# Fitting an antibody to an OmdA domain

An arginine reaches out from a strand in the middle of the site, offering a positive charge and a long flank to lean on. It belongs to our target, an OmdA domain containing protein from Mycobacteriaceae. The binder is an antibody Fv.

Target sequence: MTEREVLDVRAPEHWEQWLEANHDTASDVWVRLFNKAAGDVPLGYGEAVEIALCFGWIDSLARGYDEVSRIQRFSPRTPKSAWSKSNVDRVTRLIESGRMRPQGLRHVDAAKAEGRWPPIQADGGTP

Starting design: VH: QVQLVQSGAEVKKPGASVKVSCKAFGYTFLKYDLHWVRQAPGQGLEWVGWIWNGDGDTNYAQKFQGRVTMTRDTSISTAYMELSRLRSDDTAVYYCARPRTPKDPTVIWGQGTMVTVSS VL: DIQMTQSPSSVSASVGDRVTIACRASESIRKHLNWYQQRPGKAPQLLIYAASKLQSGVPSRFSGSGSGTDFTLTINSLQPEDFATYYCQQEHSEPLTFGGGTKLEIK

Co-folded model of the target and the binder:
Amino acid sequence: MTEREVLDVRAPEHWEQWLEANHDTASDVWVRLFNKAAGDVPLGYGEAVEIALCFGWIDSLARGYDEVSRIQRFSPRTPKSAWSKSNVDRVTRLIESGRMRPQGLRHVDAAKAEGRWPPIQADGGTP
Amino acid sequence: QVQLVQSGAEVKKPGASVKVSCKAFGYTFLKYDLHWVRQAPGQGLEWVGWIWNGDGDTNYAQKFQGRVTMTRDTSISTAYMELSRLRSDDTAVYYCARPRTPKDPTVIWGQGTMVTVSS
Amino acid sequence: DIQMTQSPSSVSASVGDRVTIACRASESIRKHLNWYQQRPGKAPQLLIYAASKLQSGVPSRFSGSGSGTDFTLTINSLQPEDFATYYCQQEHSEPLTFGGGTKLEIK
């Protein structure tokens, strides 16, 4: 039903392994992320997003889970998915470091071909 | 019994602020997020934002950014939505809601709070 | 923001009829779509989640279908208590957005 849709990831490698196996067949997944106040965290939000971007996946919705964690939904990007400033910055670093995978690069190449790279600046600092 | 109980109706003048409360009963407040949704008379539903009760993190729809503040008091299991610099088009029923989650399919809506902004 | 367009804006039907309501998203939302029923003077109630999954306690005459951008709510064998306004709502990305609603009137 819904229990298998929440990944209780213990390390960044476990998230990467799941994406390796599922990125082209799964429609979404919830990843458990712990509050930093709970001590050392197995997977940080930023790490989770960077790994997802390597596979052409993106974060979207968050939900409460328990007193020490929330869950973050990740899903494949669509051709029309918007590019935030922070994700452009992350992807740029991932390309420079050689970490970006072909699956993720296809979305960047598509955005460039359509004139959407770099995107307009809408950083949300001022409403 | 799991429920959300909201504060009573408010009448405000343009330029004022309003603070609506939403008290949770029958469940562990810290485990859930709460969403705020409003509905102008005779109109559709509009998402205002959400708060995660666990740490107070929030996200607001862009149109409310800078005018809305969502907070909570975990000691009394109560969430709040404050909307400032009110205008007549802020007249609406404001709902708090707890969405379904993978572990808990129950969806709960508060009864709604009518906020009327008139001169 | 993802815009949700519902049609029709209103429909009149008789008890026992089959009614279909359409919802279109401005971009793919996969199956991240909910349907709500709102009776006059009441808070909305969830009918369908994940495009096609029936919420607990909702009669089986309600069904949802679709994926991507095009979605449908179907009410088979319309009952008097189904007089309400129906909203689709995407939860693919924030801000969460609703369709404009479809008012169902019983003849």

Binder residues carry H: for the heavy chain or L: for the light, and unprefixed residues, such as that arginine, Arg63, are the target's. Numbering is sequential along each chain. Every structure and outcome here is computed, with no experiment to confirm it.

Each candidate is built on the running best, and its edits carry forward only if it ranks higher.

## Arg63 and the surrounding loops

The first candidate changes H:aspartate 33 to phenylalanine and L:glutamate 91 to isoleucine. Both acids form salt bridges with Arg63, and L:Glu91 also touches Leu61 and Arg73. After these edits, the binder is predicted to bind more loosely. It cannot be placed reliably on the target, plausibly because hydrophobic side chains leave the arginine's charge unanswered.

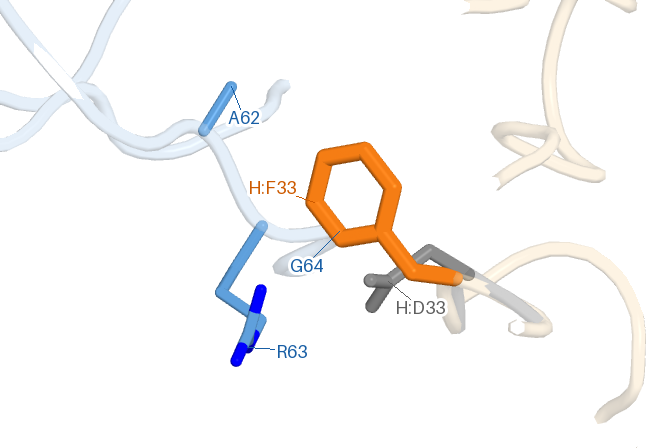
H:aspartate 33 to phenylalanine, overlaid on the earlier pose near Arg63, with the old side chain gray, the new one orange and target residues blue. Dashes in these pictures mark polar contacts in a single prediction; some don't hold up in repeat predictions, and the text doesn't count them.

Next come H:leucine 30 to glycine and H:proline 102 to valine. The leucine grazes Asp66 and Glu67, while the proline rests against Val6 and Ile71. Incorporating the pair is predicted to reduce affinity. The new contacts are uncertain, but either edit could make its loop more flexible.

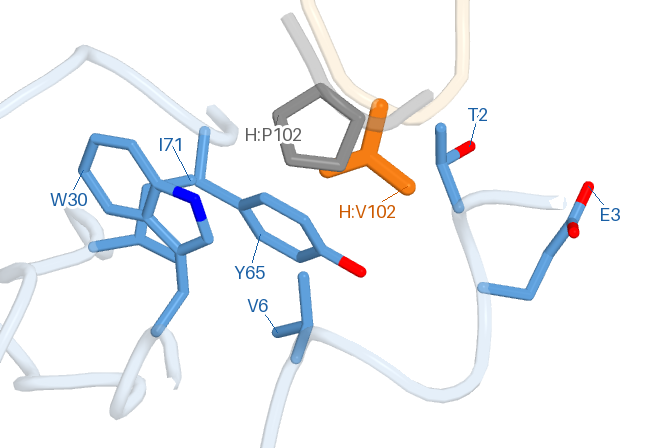
H:proline 102 to valine, overlaid on the earlier pose near Val6, Tyr65 and Ile71.

Another candidate combines L:serine 28 to threonine with L:leucine 96 to glutamine. The serine only brushes Thr78, and the leucine lies against Leu61. By the model's prediction, this variant is a weaker binder than the running best. No dependable complex emerges; a polar amide may be a poor partner for Leu61.

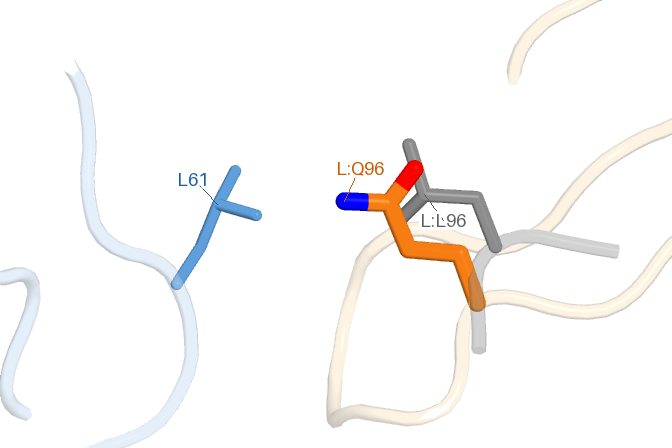
L:leucine 96 to glutamine, beside Leu61.

H:histidine 35 to tryptophan and L:glutamate 91 to tyrosine replace, respectively, a hydrogen bond partner and a salt bridge partner of Arg63. With these introduced, predicted affinity falls. The binding geometry is unresolved, though large rings could crowd the arginine while depriving it of a countercharge.

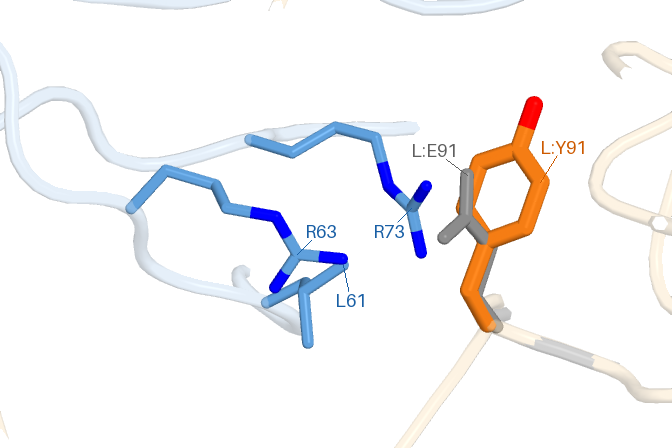
L:glutamate 91 to tyrosine, overlaid on the earlier pose with Leu61, Arg63 and Arg73.

## The Val6 patch and the Pro76 edge

H:proline 102 to asparagine comes with L:arginine 30 to histidine. The proline covers Val6 and Ile71, and the arginine leans on Pro76 and hydrogen bonds to its backbone. Expected affinity after these edits is reduced. Without a trustworthy structure, one guess is that asparagine is too polar for the patch.

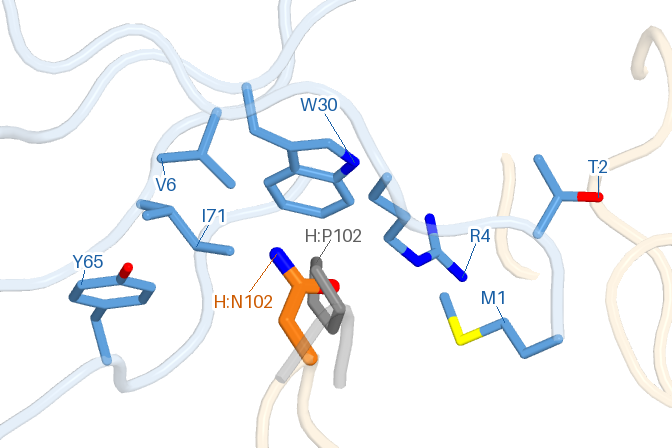
H:proline 102 to asparagine, among Val6, Trp30, Tyr65 and Ile71.

The same contacts are in play with H:proline 102 to histidine and L:arginine 30 to valine. After this pair, the binder is expected to hold on less tightly. Its placement is doubtful, but histidine lacks proline's rigidity, and a valine side chain cannot donate a hydrogen bond to Pro76.

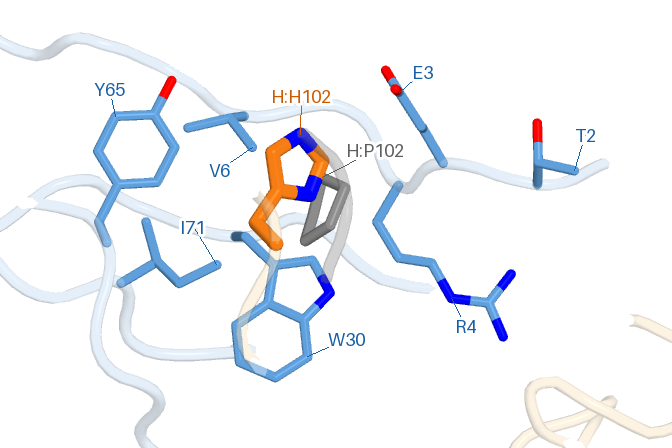
H:proline 102 to histidine, near Val6, Tyr65 and Ile71.

## Along the central strands

The next candidate changes H:lysine 103 to tryptophan and L:glutamate 91 to isoleucine. The lysine lies along Tyr65, and the glutamate pairs with Arg63. Incorporating both is expected to lower affinity. The model settles on no clear arrangement, and the missing acid is again a reasonable suspect.

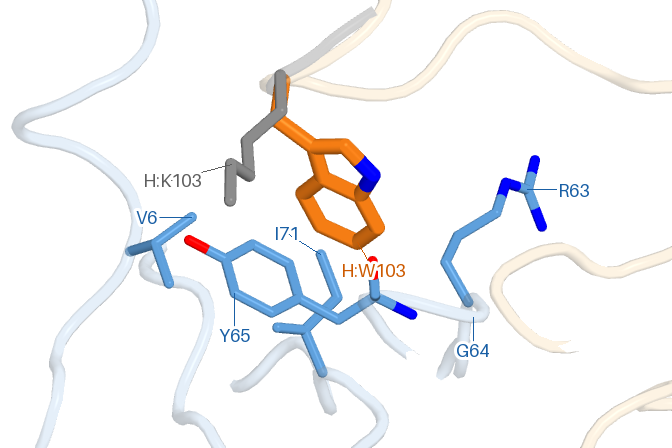
H:lysine 103 to tryptophan, overlaid on the earlier pose near Tyr65.

H:tryptophan 52 to glutamate is paired with L:arginine 30 to serine. The tryptophan spreads across Asn35, Gly64, Ser69 and Arg70, while the arginine holds Pro76. This variant is modelled as a weaker binder than the running best. Its contacts cannot be read reliably, but any attraction between glutamate and Arg70 may not repay the loss of a broad ring.

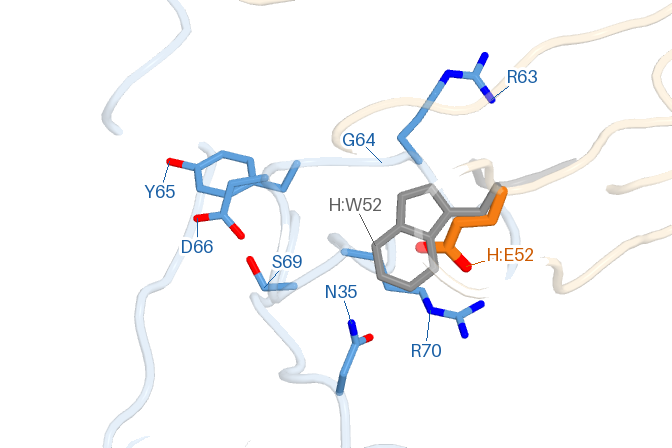
H:tryptophan 52 to glutamate, overlaid on the earlier pose by Asn35, Gly64, Ser69 and Arg70.

Now take L:glutamate 91 to aspartate with L:leucine 96 to lysine. Both original residues touch Leu61, and the glutamate also bridges to Arg63. With these in place, computed affinity drops. No convincing pose results, perhaps because lysine brings a positive charge close to both a greasy leucine and an arginine.

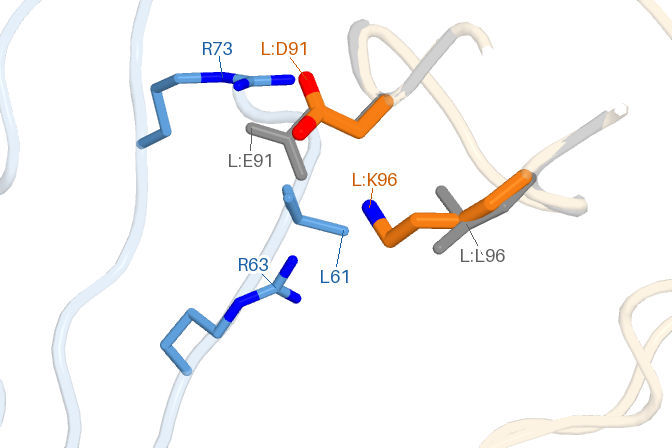
L:glutamate 91 to aspartate and L:leucine 96 to lysine, overlaid on the earlier pose near Leu61 and Arg63.

H:proline 102 to phenylalanine and H:lysine 103 to serine alter neighbors, the first touching Val6 and Ile71 and the second Tyr65. Predicted affinity after the change is lower, and the pose is uncertain. Small, large, polar and nonpolar replacements for this proline have all appeared in losing pairs, hinting that its backbone shape matters.

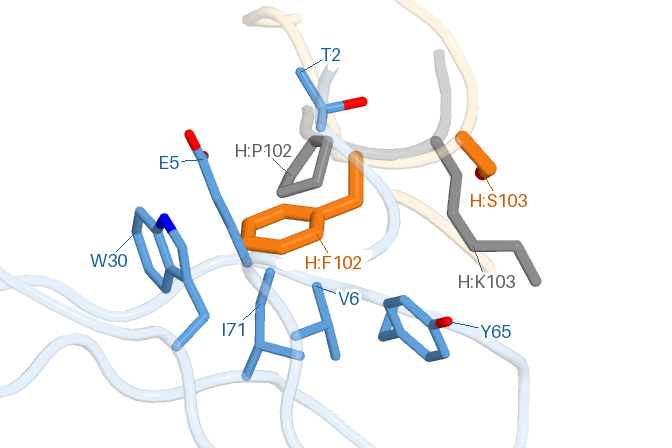
H:proline 102 to phenylalanine and H:lysine 103 to serine, overlaid on the earlier pose near Val6, Tyr65 and Ile71.

Next are H:aspartate 33 to proline, at a salt bridge to Arg63, and H:tryptophan 52 to leucine, at the ring spanning Asn35, Gly64, Ser69 and Arg70. After these edits, binding is predicted to be looser, so the starting design remains the running best. Lost charge and lost surface could both contribute, though there is no reliable structure to consult.

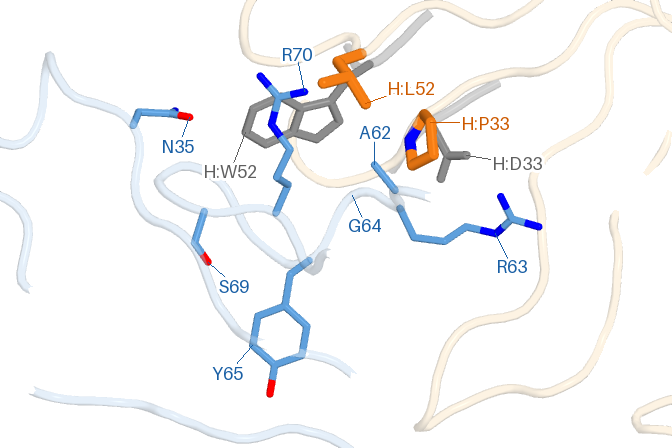
H:tryptophan 52 to leucine and H:aspartate 33 to proline, overlaid on the earlier pose with Asn35, Arg63 and Arg70.

H:proline 99 to aspartate changes a single residue that rests against Arg63. Incorporating it is predicted to boost affinity, and this candidate becomes the running best. H:Asp99 forms a salt bridge with Arg63, and H:Arg100 settles against that arginine despite their like charges. L:Arg30 also gains a hydrogen bond to the backbone of Ser27. The new charge pair probably outweighs the packing lost between H:Lys103 and Tyr65, L:His32 and Asp28, and L:Glu94 and Leu61.

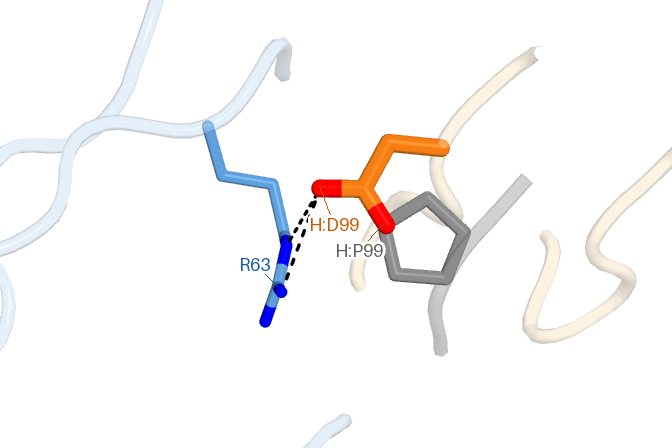
H:proline 99 to aspartate, beside Arg63.

## The Glu67 and Asp28 flanks

On this background come H:leucine 30 to alanine and L:histidine 32 to aspartate. The leucine now sits against Glu67, while the histidine hydrogen bonds to Asp28 and Arg73 and leans on the latter. The variant is predicted to be a weaker binder than the running best. L:Asp32 gains a salt bridge to Arg73, but H:Ala30 hardly reaches Asp66 and Glu67. H:Arg100 and H:Thr101 lose their packing against Arg63 and Gly64, and L:Arg30 its bond to the Ser27 backbone, suggesting that the bridge cannot offset a generally looser fit.

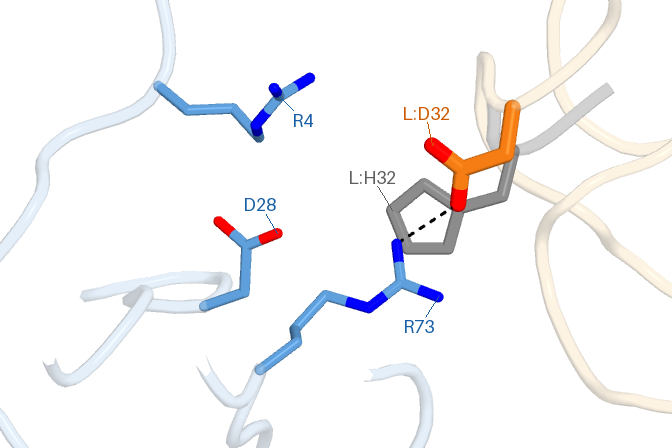
L:histidine 32 to aspartate, with Arg4, Asp28 and Arg73.

H:leucine 30 to alanine returns alongside H:arginine 100 to histidine, changing residues that touch Glu67 and Arg63, respectively. With both introduced, modelled affinity falls sharply. The binder no longer has a well-defined position. Removing a like charge might look helpful, but the arginine's packing may be worth more than its repulsion costs, and the shortened H:Leu30 may share the blame.

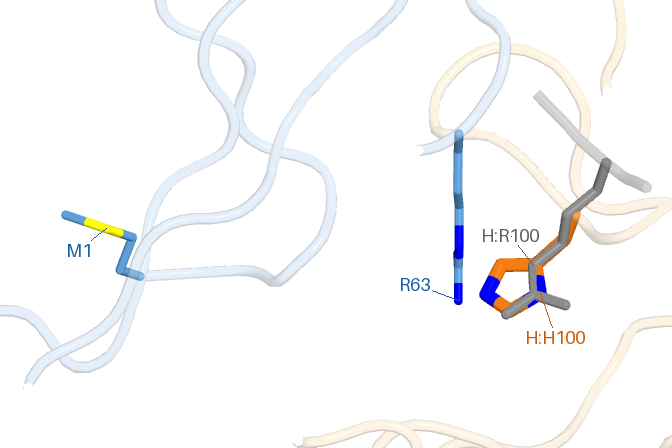
H:arginine 100 to histidine, near Met1 and Arg63.

Another pairing is L:arginine 30 to aspartate with L:histidine 32 to aspartate. Here the arginine hydrogen bonds to Ser27 and forms a salt bridge with Asp28, and the histidine bonds to Asp28 and Arg73. Predicted affinity after these edits is improved, and both join the running best.

L:Asp30 forms a salt bridge with Arg4, which L:Asp32 just brushes. Elsewhere, H:Asp55 gains a hydrogen bond to the Lys36 backbone, while H:Asp33 loses its packing against Arg63 and L:Glu91 its backbone bond to Arg73. An acidic loop plausibly suits Arg4. Since L:Asp32 also appears in a losing candidate, its value may depend on the accompanying edit.

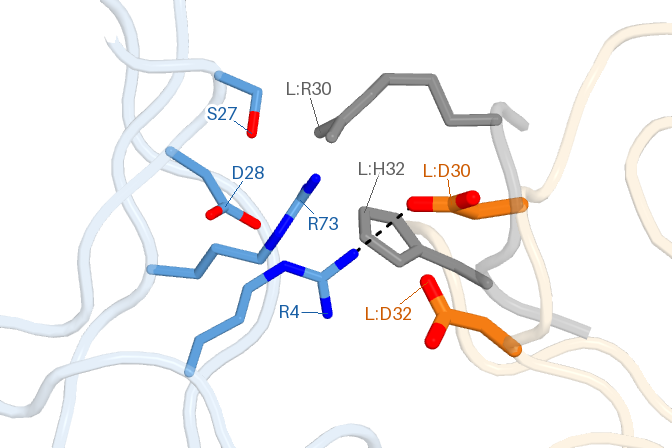
L:arginine 30 to aspartate and L:histidine 32 to aspartate, with Arg4, Ser27, Asp28 and Arg73.

H:threonine 28 to serine and H:arginine 100 to lysine follow. The threonine touches Glu67, and the arginine runs alongside Arg63. After these edits, the binder is expected to bind far more loosely. H:Ser28 hydrogen bonds to Glu67, but H:Lys100 keeps the like charge near Arg63 without the packing, and the salt bridge from H:Asp99 disappears. H:Arg100 may help hold its acidic neighbor in position.

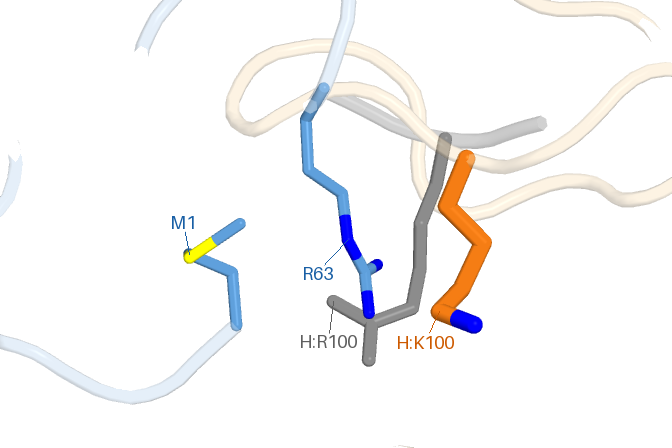
H:arginine 100 to lysine, near Met1 and Arg63.

## The strand at Ser60 and Leu61

This candidate combines L:glutamate 91 to aspartate with L:glutamate 94 to phenylalanine. L:Glu91 bridges to Arg63, whereas L:Glu94 only skims Leu61 and Ala62. Incorporating the pair is predicted to boost affinity greatly, and both edits are kept.

L:Asp91 preserves the salt bridge. L:Phe94 lies against Leu61 and makes a backbone-to-backbone hydrogen bond with Ser60, which L:Ser93 now touches too. Across the interface, H:Lys31 meets Glu67, H:Trp52 loses packing against Asn35, and H:Asp55 trades Asn35 and Lys36 for a salt bridge with Arg70. A hydrophobic ring probably suits Leu61 better than an acid does, and the shorter L:Asp91 may let the loop approach, but neither edit is tested alone.

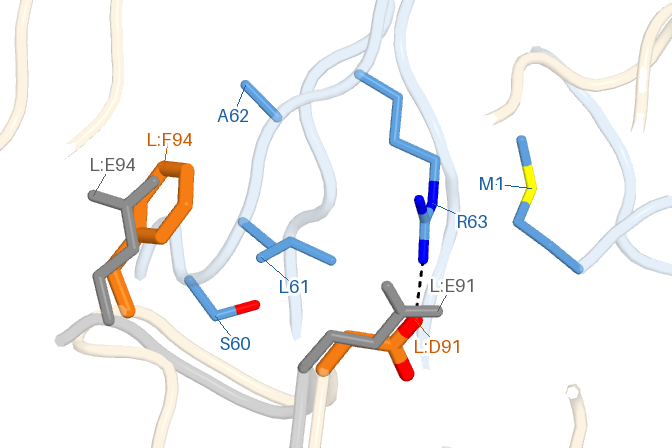
L:glutamate 94 to phenylalanine and L:glutamate 91 to aspartate, with Ser60, Leu61 and Arg63.

## The whole interface

That candidate is the overall best, carrying H:Asp99, L:Asp30, L:Asp32, L:Asp91 and L:Phe94. It is predicted to bind far better than the start, with a confidently modelled interface.

Final design: VH: QVQLVQSGAEVKKPGASVKVSCKAFGYTFLKYDLHWVRQAPGQGLEWVGWIWNGDGDTNYAQKFQGRVTMTRDTSISTAYMELSRLRSDDTAVYYCARDRTPKDPTVIWGQGTMVTVSS VL: DIQMTQSPSSVSASVGDRVTIACRASESIDKDLNWYQQRPGKAPQLLIYAASKLQSGVPSRFSGSGSGTDFTLTINSLQPEDFATYYCQQDHSFPLTFGGGTKLEIK

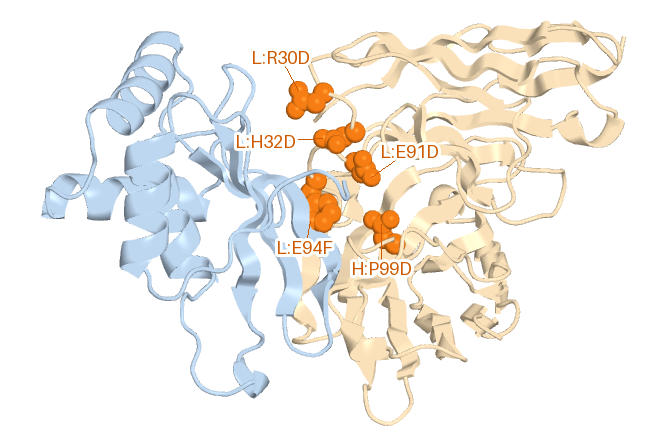
The final complex, with the target pale blue, the binder pale orange and side chains that differ from the start as orange spheres.

The predictions favor acids facing the target's arginines. H:Asp99 and L:Asp91 pair with Arg63, the former being the only edit shown to help on its own, and H:Asp55 and H:Asp57 pair with Arg70. Arg4 also takes an acid, though its partner varies: in the final model it is L:Asp32, while L:Asp30 sits near the like-charged Asp28, a contact that explains no benefit.

Around those charges, the predictions favor close packing: a hydrophobic ring at L:Phe94 against Leu61, the broad H:Trp52 over Gly64, Ser69 and Arg70, and the rigid H:Pro102 against Tyr65 and Ile71. They also favor keeping H:Arg100 beside Arg63, despite its charge.

The warnings all come from paired edits, so they are less certain for any one position. The predictions discourage stripping acids from around Arg63, crowding it with large rings, making L:Leu96 polar or charged, shortening H:Leu30, and replacing H:Trp52 or H:Pro102.